A tryptophan, the first of an adjacent pair near the start of the chain, was the most distinctive residue of this largely helical site. The target was a DUF3253 domain-containing protein from Micrococcales, and the design was a 93-residue minibinder. Every structure and binding outcome here came from computation, not measurement.

Target sequence: MGERGEPWWEDRSGDGFDERIAAALRALARKRNESSICPSDVARTVGGESWRAVMPDVRRVAAALADREEIVVTQKGEPVSIREARGPVRIIRGPKL

Starting binder: QLPKEFTVIVPIYYEKDGKEKEQNMVLVYDEEKDKYNGFLPEGAIKKIGGELDVFFNDGSSLTITLKKEYEFKSNEEAVEKIIEIVKKELEKQ

In silico complex, binder last:
């Protein structure tokens, strides 16, 4: 499909959506390096003021990156599964990133 | 030799509903395919801020300090200019 790999994607459809979220998440985690970010930091970067609508996608992508050890999701300083955590979580750069 | 792919974080100023907003924008450029992807803000990009952070797949990074303020007629123009700035800086490395 010619539109894949085209200049700038402007909507949430298509196979590349998660890949672009992953790129943003990796970049933000690297920028903060030894400090942490939260899922809403990523969501605001990706979705701006519509960030709440992309939160489920951000959490899904974060889960995938955590499985690959590219990030670590923490709660009260301890590693947790973002799939099982309740309440606010933090994201830090993982050993594979 | 230039990396095949890089990710840019750039602060942008954009207008939505007559109000000026600020956020980071993240762009992914794939040199092999000469294509870029990312998410545009919900509004018209007017300016970009003073520093671009560029990240490479090998874990290294580069910060480019802009020496002037850039203004744009469209979001596509803004994205193309950002990528051009990064490419030109990488050629100096």
């Amino acid at each position: 499909m010619g539109e894949r790999g085209e200049p700038w994607w402007e909507d949430r459809s298509g196979d590349g959506f998660d890949e672009r979220i992953a790129a943003a998440l990796r970049a933000l985690a690297r920028k903060r390096n030894e400090s942490s970010i939260c899922p809403s930091d990523v969501a605001r970067t990706v979705g701006g003021e519509s960030w709440r609508a992309v939160m489920p996608d951000v959490r899904r992508v974060a889960a995938a990156l955590a499985d690959r050890e590219e990030i670590v999701v923490t709660q009260k300083g301890e590693p947790v599964s973002i799939r099982e955590a309740r309440g606010p979580v933090r994201i830090i750069r993982g050993p594979k990133l | 030799q230039l990396p095949k792919e890089f990710t840019v974080i750039v602060p942008i100023y954009y207008e939505k509903d007559g109000k000026e907003k600020e956020q980071n924008m993240v762009l992914v450029y794939d040199e092999e395919k000469d294509k870029y992807n990312g998410f545009l803000p919900e509004g018209a990009i007017k300016k970009i801020g003073g520093e671009l952070d560029v990240f490479f797949n090998d874990g290294s990074s580069l910060t480019i300090t802009l020496k002037k303020e850039y203004e744009f007629k469209s979001n596509e123009e803004a994205v193309e200019k950002i990528i051009e700035i990064v490419k030109k800086e990488l050629e100096k490395q």

At the start, the binder's Y36 and L40 lay against that tryptophan, target W8, while its F39 covered a mostly hydrophobic patch nearby. Binder I9 rested on target A27, L28 and K31, and binder K16 and D53 formed salt bridges to target E49 and K31, respectively. Each mutant was built on the incumbent, the best design up to that point, and compared with it.

## Mutant 1: K35S

Binder K35, on the third strand, had no lasting contact with the target. The K35S variant's predicted engagement remained steady, so the starting design stayed the incumbent. Serine made no contact either, although the binder moved somewhat and its K16 settled against target E49. The lysine's charge apparently contributed little.

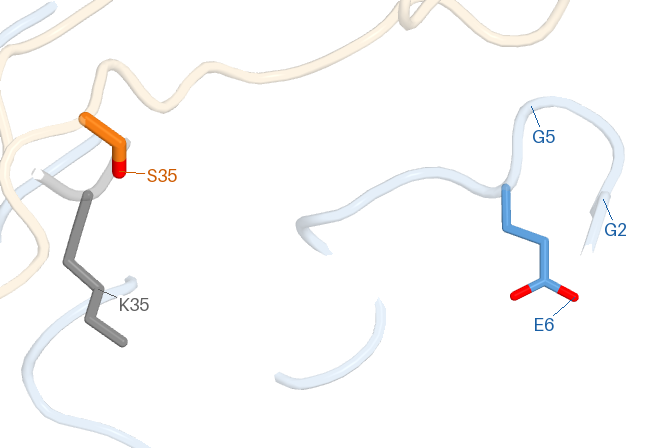
K35S near target G2, G5 and E6, with the old side chain gray, the new one orange and target residues blue. Here and below, any dashes link polar atoms that lie close in one sampled model; the text counts only contacts that most of the models share.

## Mutant 2: K21S

Binder K21, on the second strand, lay against target E49 and formed a salt bridge with it. K21S left the binder about as potent as the incumbent in the predictions, and was not kept. Serine lost both interactions and the binder shifted. Exposed salt bridges often yield little because water competes for both charges, which may explain the indifference.

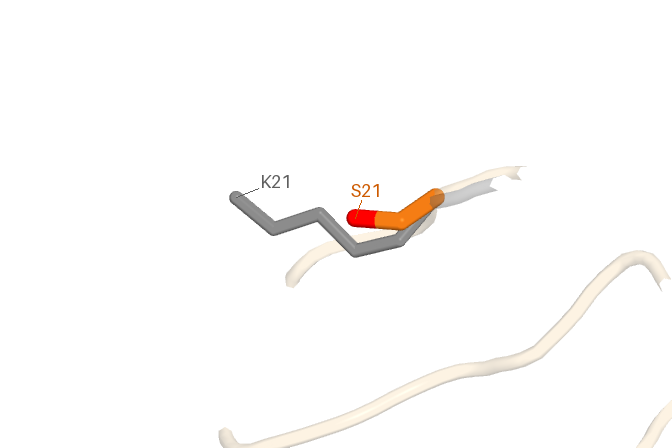
K21S, with the old binder overlaid on the new pose and no target residue close enough to draw.

## Mutant 3: F55W

Binder F55, on the fifth strand, rested against target R30 and K31, whose long side chains offer a ring some nonpolar surface. Modeling suggested that, upon F55W, the binder lost affinity, so phenylalanine stayed. The mutant could not be placed reliably on the target. The larger indole may have fitted poorly, but there were no trustworthy contacts to confirm that.

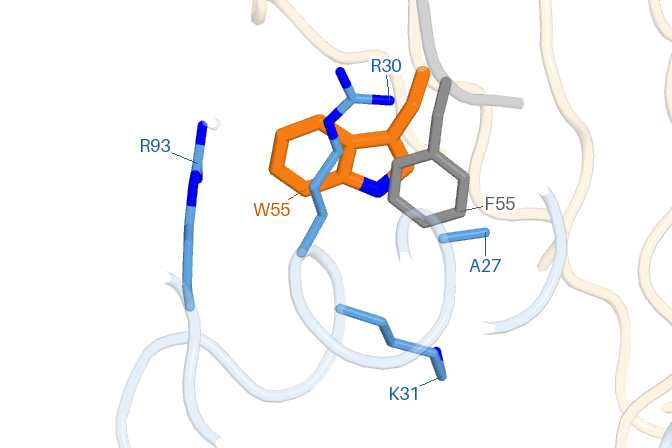
F55W beside target A27, R30, K31 and R93.

## Mutant 4: V26T

Binder V26, on the second strand, touched target A24 and T45. With V26T swapped in, the design ended up a weaker predicted binder and was dropped. Its position on the target became uncertain. Threonine has nearly valine's shape but replaces a methyl with a hydroxyl, so the likely cost was putting a polar group against a nonpolar surface.

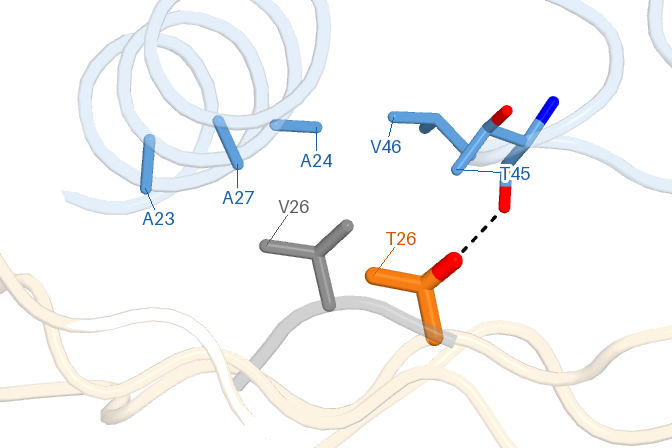
V26T with target A23, A24, A27, T45 and V46.

## Mutant 5: Q23R

Binder Q23, also on the second strand, only grazed target R44, T45 and G48. The Q23R variant's predicted engagement intensified greatly, and it became the incumbent.

The arginine hydrogen-bonded to the backbone of target T45 and V46 and lay against G48. These residues sit around the end of a helix, where carbonyls lack their usual partners, so a long, positively charged donor was probably a good match. As the binder readjusted, its L40 met target G5 and its D53 pressed against K31, while its E42 came near the like-charged E49. Binder K16 lost its salt bridge, and binder V26 left target T45.

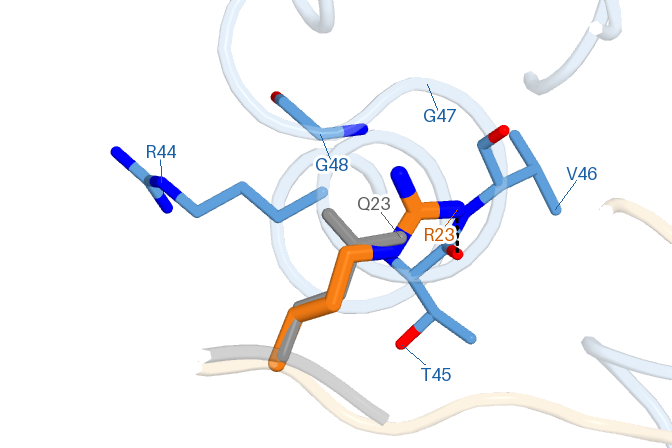
Q23R beside target R44, T45, V46, G47 and G48.

## Mutant 6: N37Y

Binder N37, on the third strand, leaned on target R20. N37Y rendered the binder about equally potent in the predictions, and the Q23R design stayed in place. Tyrosine retained the contact with target R20 and reached R4 as well. Aromatic rings can pair well with arginine, but this extra contact seemed to bring no net benefit.

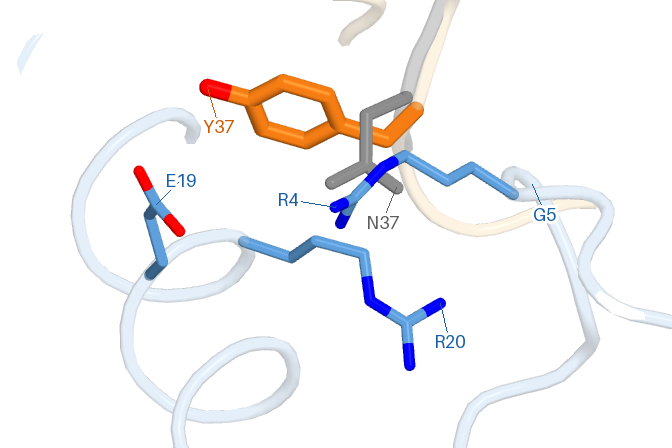
N37Y with target R4, G5, E19 and R20.

## Mutant 7: T7E

Binder T7, on the first strand, brushed target A23 and A27. Modeling suggested that, upon T7E, the binder lost much of its affinity, so threonine stayed.

Glutamate skimmed the same alanines and target R26 without forming a salt bridge. The binder shifted, bringing its V28 onto target A23 but separating its R23, N37 and L40 from target G48, R20 and G5, respectively. An unpaired charge beside alanines was a plausible cause, as was losing a strand-favoring threonine.

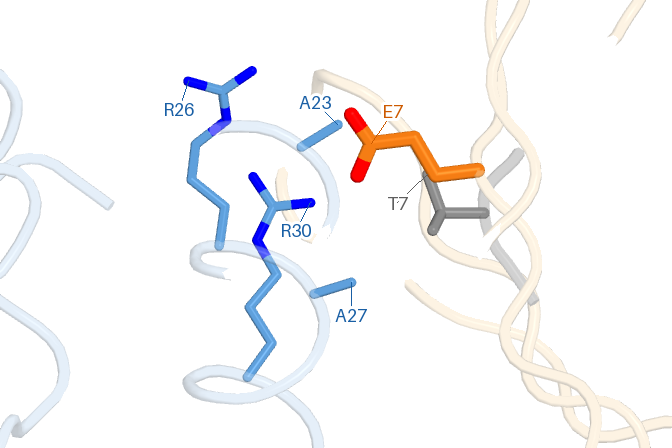
T7E near target A23, R26, A27 and R30.

## Mutant 8: F39D

In the incumbent, binder F39 reached from a loop to target W8, F17, R20, I21 and V46. Swapping in F39D gave a far weaker predicted binder, which was discarded.

Aspartate touched only target R20. Binder I9 slid from target A27 and K31 toward T45, and binder N37 also lost its contact. The phenyl ring had probably anchored the interface by burying hydrophobic surface, something a short, charged side chain could not do.

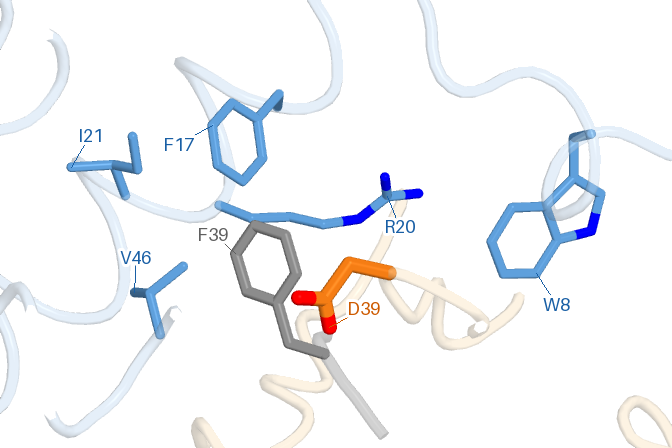
F39D among target W8, F17, R20, I21 and V46.

## Mutant 9: V28A

Binder V28, on the second strand, made only glancing contact with target A23. The V28A variant's predicted engagement intensified, making Q23R+V28A the incumbent.

Alanine still just brushed target A23. The binder moved, loosening its N37 from target R20 and its L40 from G5, while its E42 drew away from target E49. Less bulk may have allowed a better seating with less charge repulsion, but no new contact accounted for the gain.

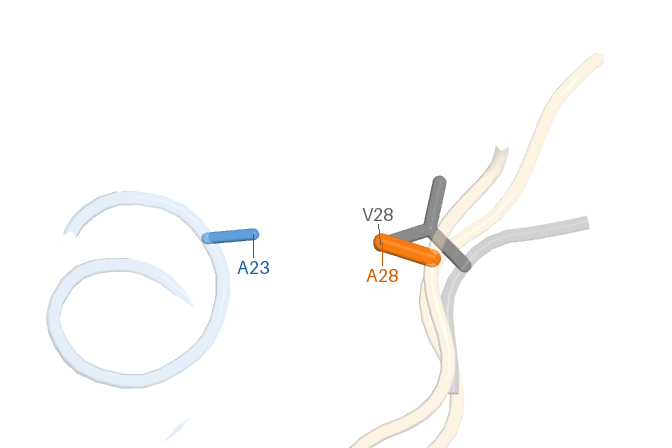
V28A opposite target A23.

## Mutant 10: G38V

Binder G38, in the loop just before F39, lightly touched target R20. G38V rendered the binder far less potent in the predictions and was not kept. Valine found no stable contact, and the binder docked in a different way altogether. Glycine permits backbone angles and close approaches that valine does not, and the loop may have needed either to present F39.

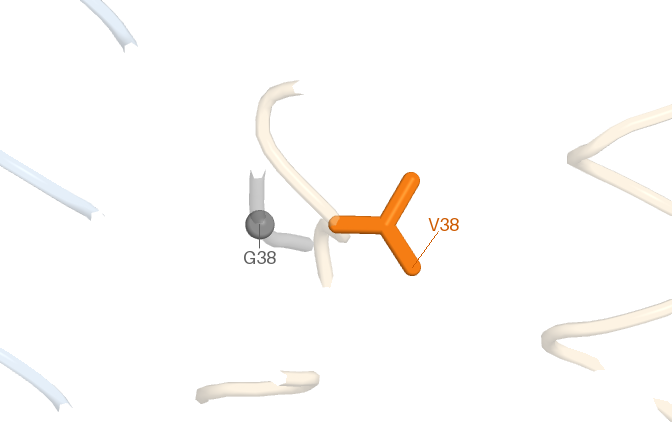
G38V, with the old binder overlaid on the new pose and no target residue within drawing range.

## Mutant 11: E51S

Binder E51, on the fifth strand, had no persistent partner on the target. Modeling suggested that, upon E51S, the binder lost affinity, so glutamate stayed. Serine had no partner either, but nearby binder D53 no longer nestled against target K31. The effect seemed indirect, perhaps through local strand geometry or reduced negative charge, and the contacts did not settle which.

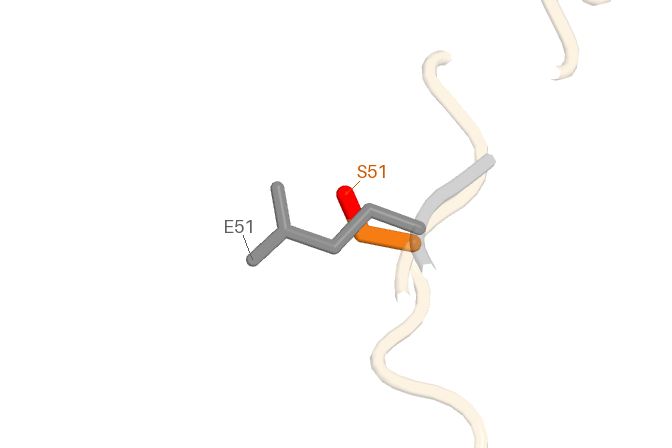
E51S, with no target residue near enough to be drawn.

## Mutant 12: V26L

In the incumbent, binder V26 rested on target A24 alone. With V26L swapped in, the design ended up a much weaker predicted binder and was set aside.

Leucine reached target W8, R20 and T45, and its backbone hydrogen-bonded to that of T45. However, binder I9 moved from target L28 and K31 to A23 and A24, and binder K21 lost its salt bridge. Together with the threonine result, this suggested that the position needed valine's compact shape as well as its hydrophobicity.

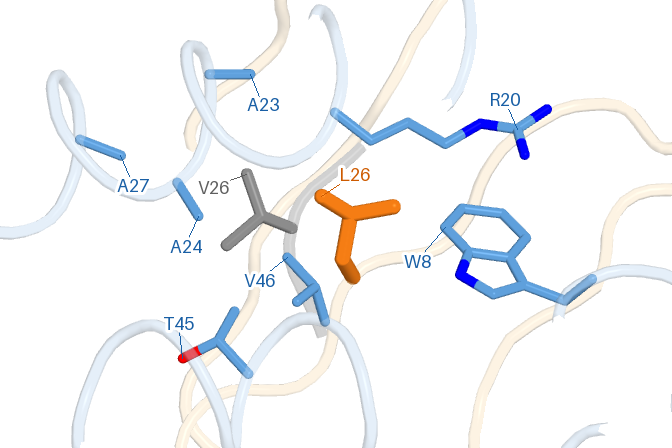
V26L with target W8, R20, A23, A24, A27, T45 and V46.

## Mutant 13: S74T

Binder S74, in the loop leading into the helix, had no regular contact with the target. The S74T variant's predicted engagement held steady, and the incumbent was unchanged. Threonine also stayed clear of the target, though binder E42 drifted near target E49 again. A conservative change away from the interface probably had little to disturb.

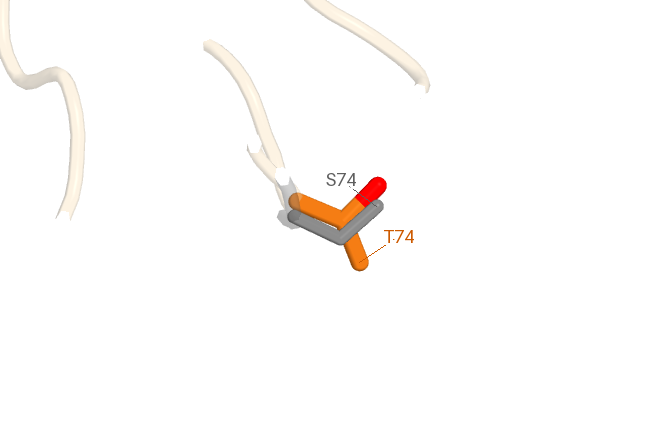
S74T, with no target residue close enough to show.

## Mutant 14: N37Y

N37Y was tried again, this time on Q23R+V28A, where binder N37 only grazed target R20. It rendered the binder less potent in the predictions and was dropped.

Tyrosine lay against target R20, and binder E42 gained a hydrogen bond to target S50, but binder R23 lost its bond to the T45 backbone. That trade was probably unfavorable. The same mutation had been neutral before V28A, so its effect depended on the background.

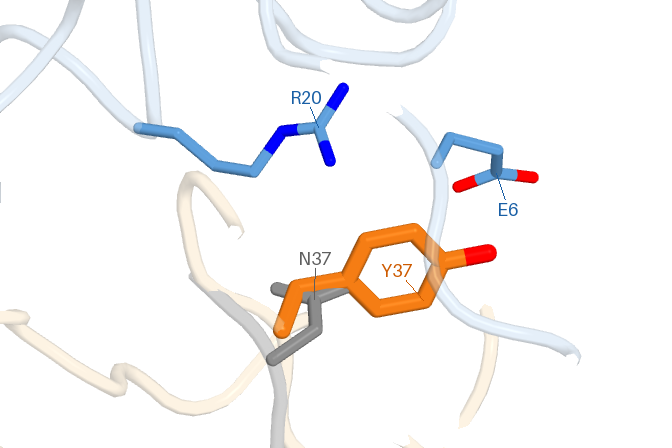
N37Y in the Q23R+V28A background, with target E6 and R20.

## Mutant 15: E76F

Binder E76, early in the helix, did not reliably touch the target. Modeling suggested that, upon E76F, the binder retained its affinity, and the incumbent stood.

Phenylalanine met target W9, while binder N37 and the G38 backbone engaged target R20. Binder E42 again approached the like-charged target E49. That repulsion may have offset the gains, or these peripheral contacts may simply have been worth little.

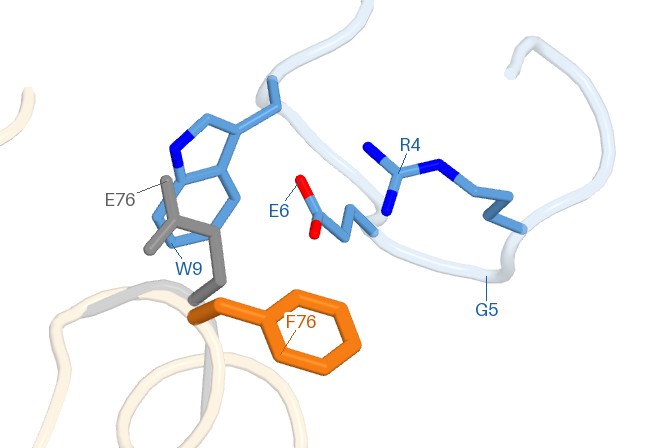
E76F near target R4, G5, E6 and W9, with the old binder overlaid on the new pose.

## Mutant 16: N75V

Binder N75, at the start of the helix, had no lasting target contact. Swapping in N75V produced a far weaker predicted binder, so asparagine stayed.

Valine did not reach the target either, yet binder I9 left target A27, L28 and K31 for T45, and binder R23 moved against target W8. Asparagine often caps the start of a helix, which valine's side chain cannot do. A disturbed fold was therefore plausible, though the contacts did not establish it.

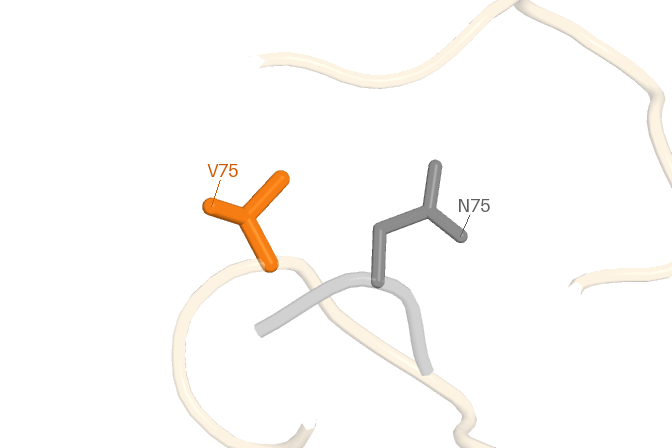
N75V, with the old binder overlaid on the new pose and no target residue near enough to draw.

## Mutant 17: V26M

V26M put a longer, flexible side chain where binder V26 met target A24. The variant's predicted engagement faded sharply, and it was not kept.

Methionine touched target R20, A24 and T45, with a backbone hydrogen bond to T45, but binder I9 was displaced from target A27, L28 and K31. As with leucine, extra length apparently bought local contacts at the expense of the overall fit.

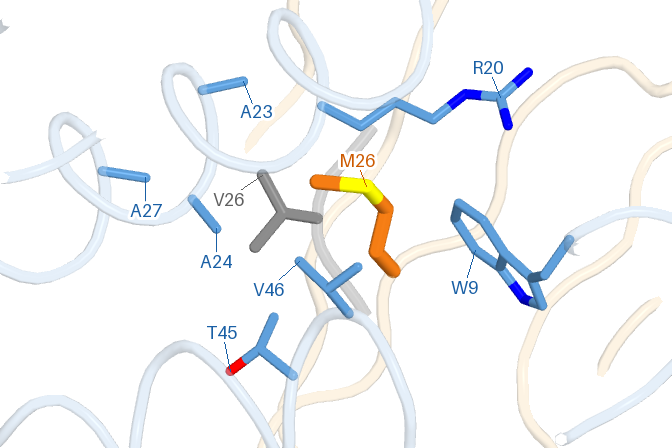
V26M with target W9, R20, A23, A24, A27, T45 and V46.

## Mutant 18: R23S

Binder R23 hydrogen-bonded to the backbone of target T45. R23S rendered the binder far less potent in the predictions, so arginine stayed.

Serine merely skimmed target R20 and V46. Binder T7 moved onto target A27, but binder I9 lost A27 and K31, and binder F39 lost I21. Since glutamine had also done much worse, arginine's reach and charge probably helped hold the whole interface in position.

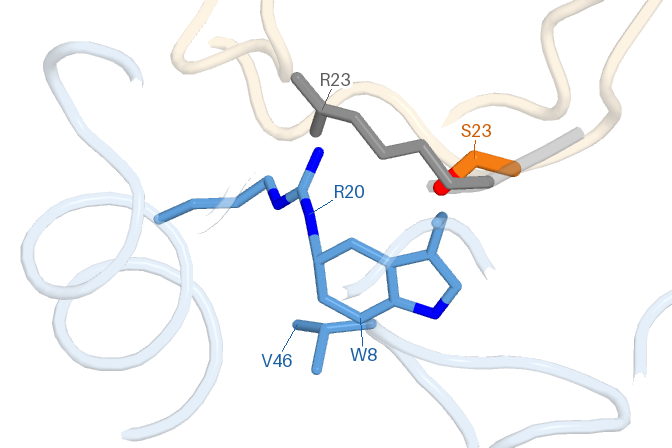
R23S with target W8, R20 and V46, the old binder overlaid on the new pose.

## Mutant 19: V26Y

V26Y placed an aromatic ring where binder V26 rested on target A24. Modeling suggested that the binder lost a great deal of affinity, and the mutation was rejected. No dependable arrangement of the complex emerged. Tyrosine added both bulk and a hydroxyl, consistent with a position that seemed to tolerate neither.

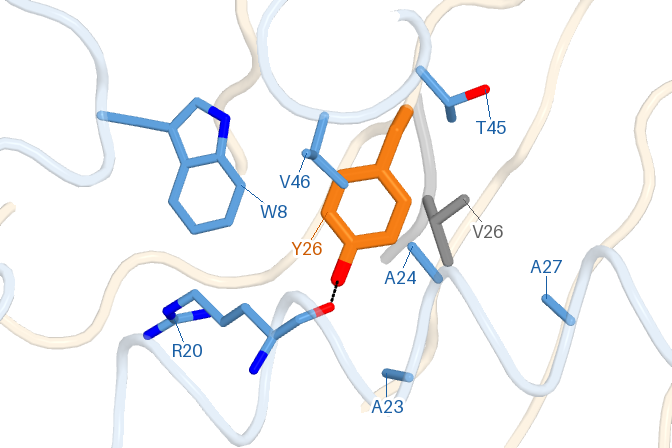
V26Y with target W8, R20, A23, A24, A27, T45 and V46.

## The overall best and what the target wanted

The best design was Q23R+V28A, predicted to bind far better than the start and with a confidently modeled interface.

Final binder: QLPKEFTVIVPIYYEKDGKEKERNMVLAYDEEKDKYNGFLPEGAIKKIGGELDVFFNDGSSLTITLKKEYEFKSNEEAVEKIIEIVKKELEKQ

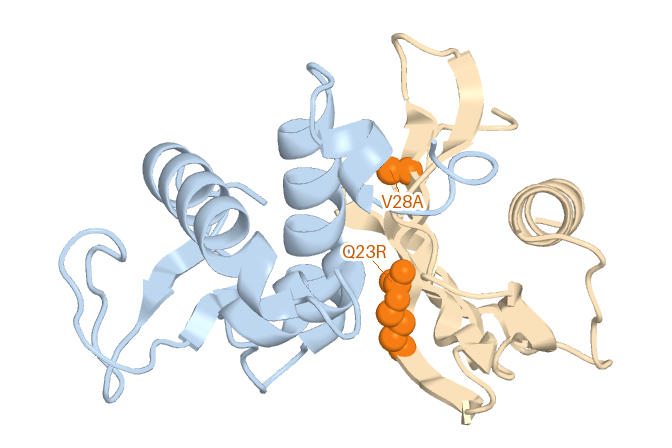
The final complex, with the target pale blue, the binder pale orange and the side chains changed by Q23R+V28A as orange spheres.

The predictions favored a phenylalanine at binder position 39, covering target W8, F17, R20, I21 and V46, with glycine just before it. They favored arginine at binder 23 to bond with the target's T45 backbone. Facing target A24 and A23, they preferred small nonpolar side chains: valine at binder 26 and alanine at 28.

Farther along that target helix, binder I9 lay against A27, L28 and K31. It was never mutated, but it slipped in several of the worst mutants. Binder position 55 did better as phenylalanine than tryptophan against target R30 and K31. Around these contacts, binder D30 and D53 formed salt bridges with target R20 and K31, respectively, and the backbone of binder F56, G59 and S60 hydrogen-bonded to target R30, though none of these was tested directly.

The predictions disfavored acidic side chains at binder 7 and 39, bulk or polarity at 26, and replacing E51 with serine or N75 with valine, even though neither steadily touched the target. Extra aromatic contacts at the rim brought no predicted gain, and new contacts did not compensate when the central ones were displaced.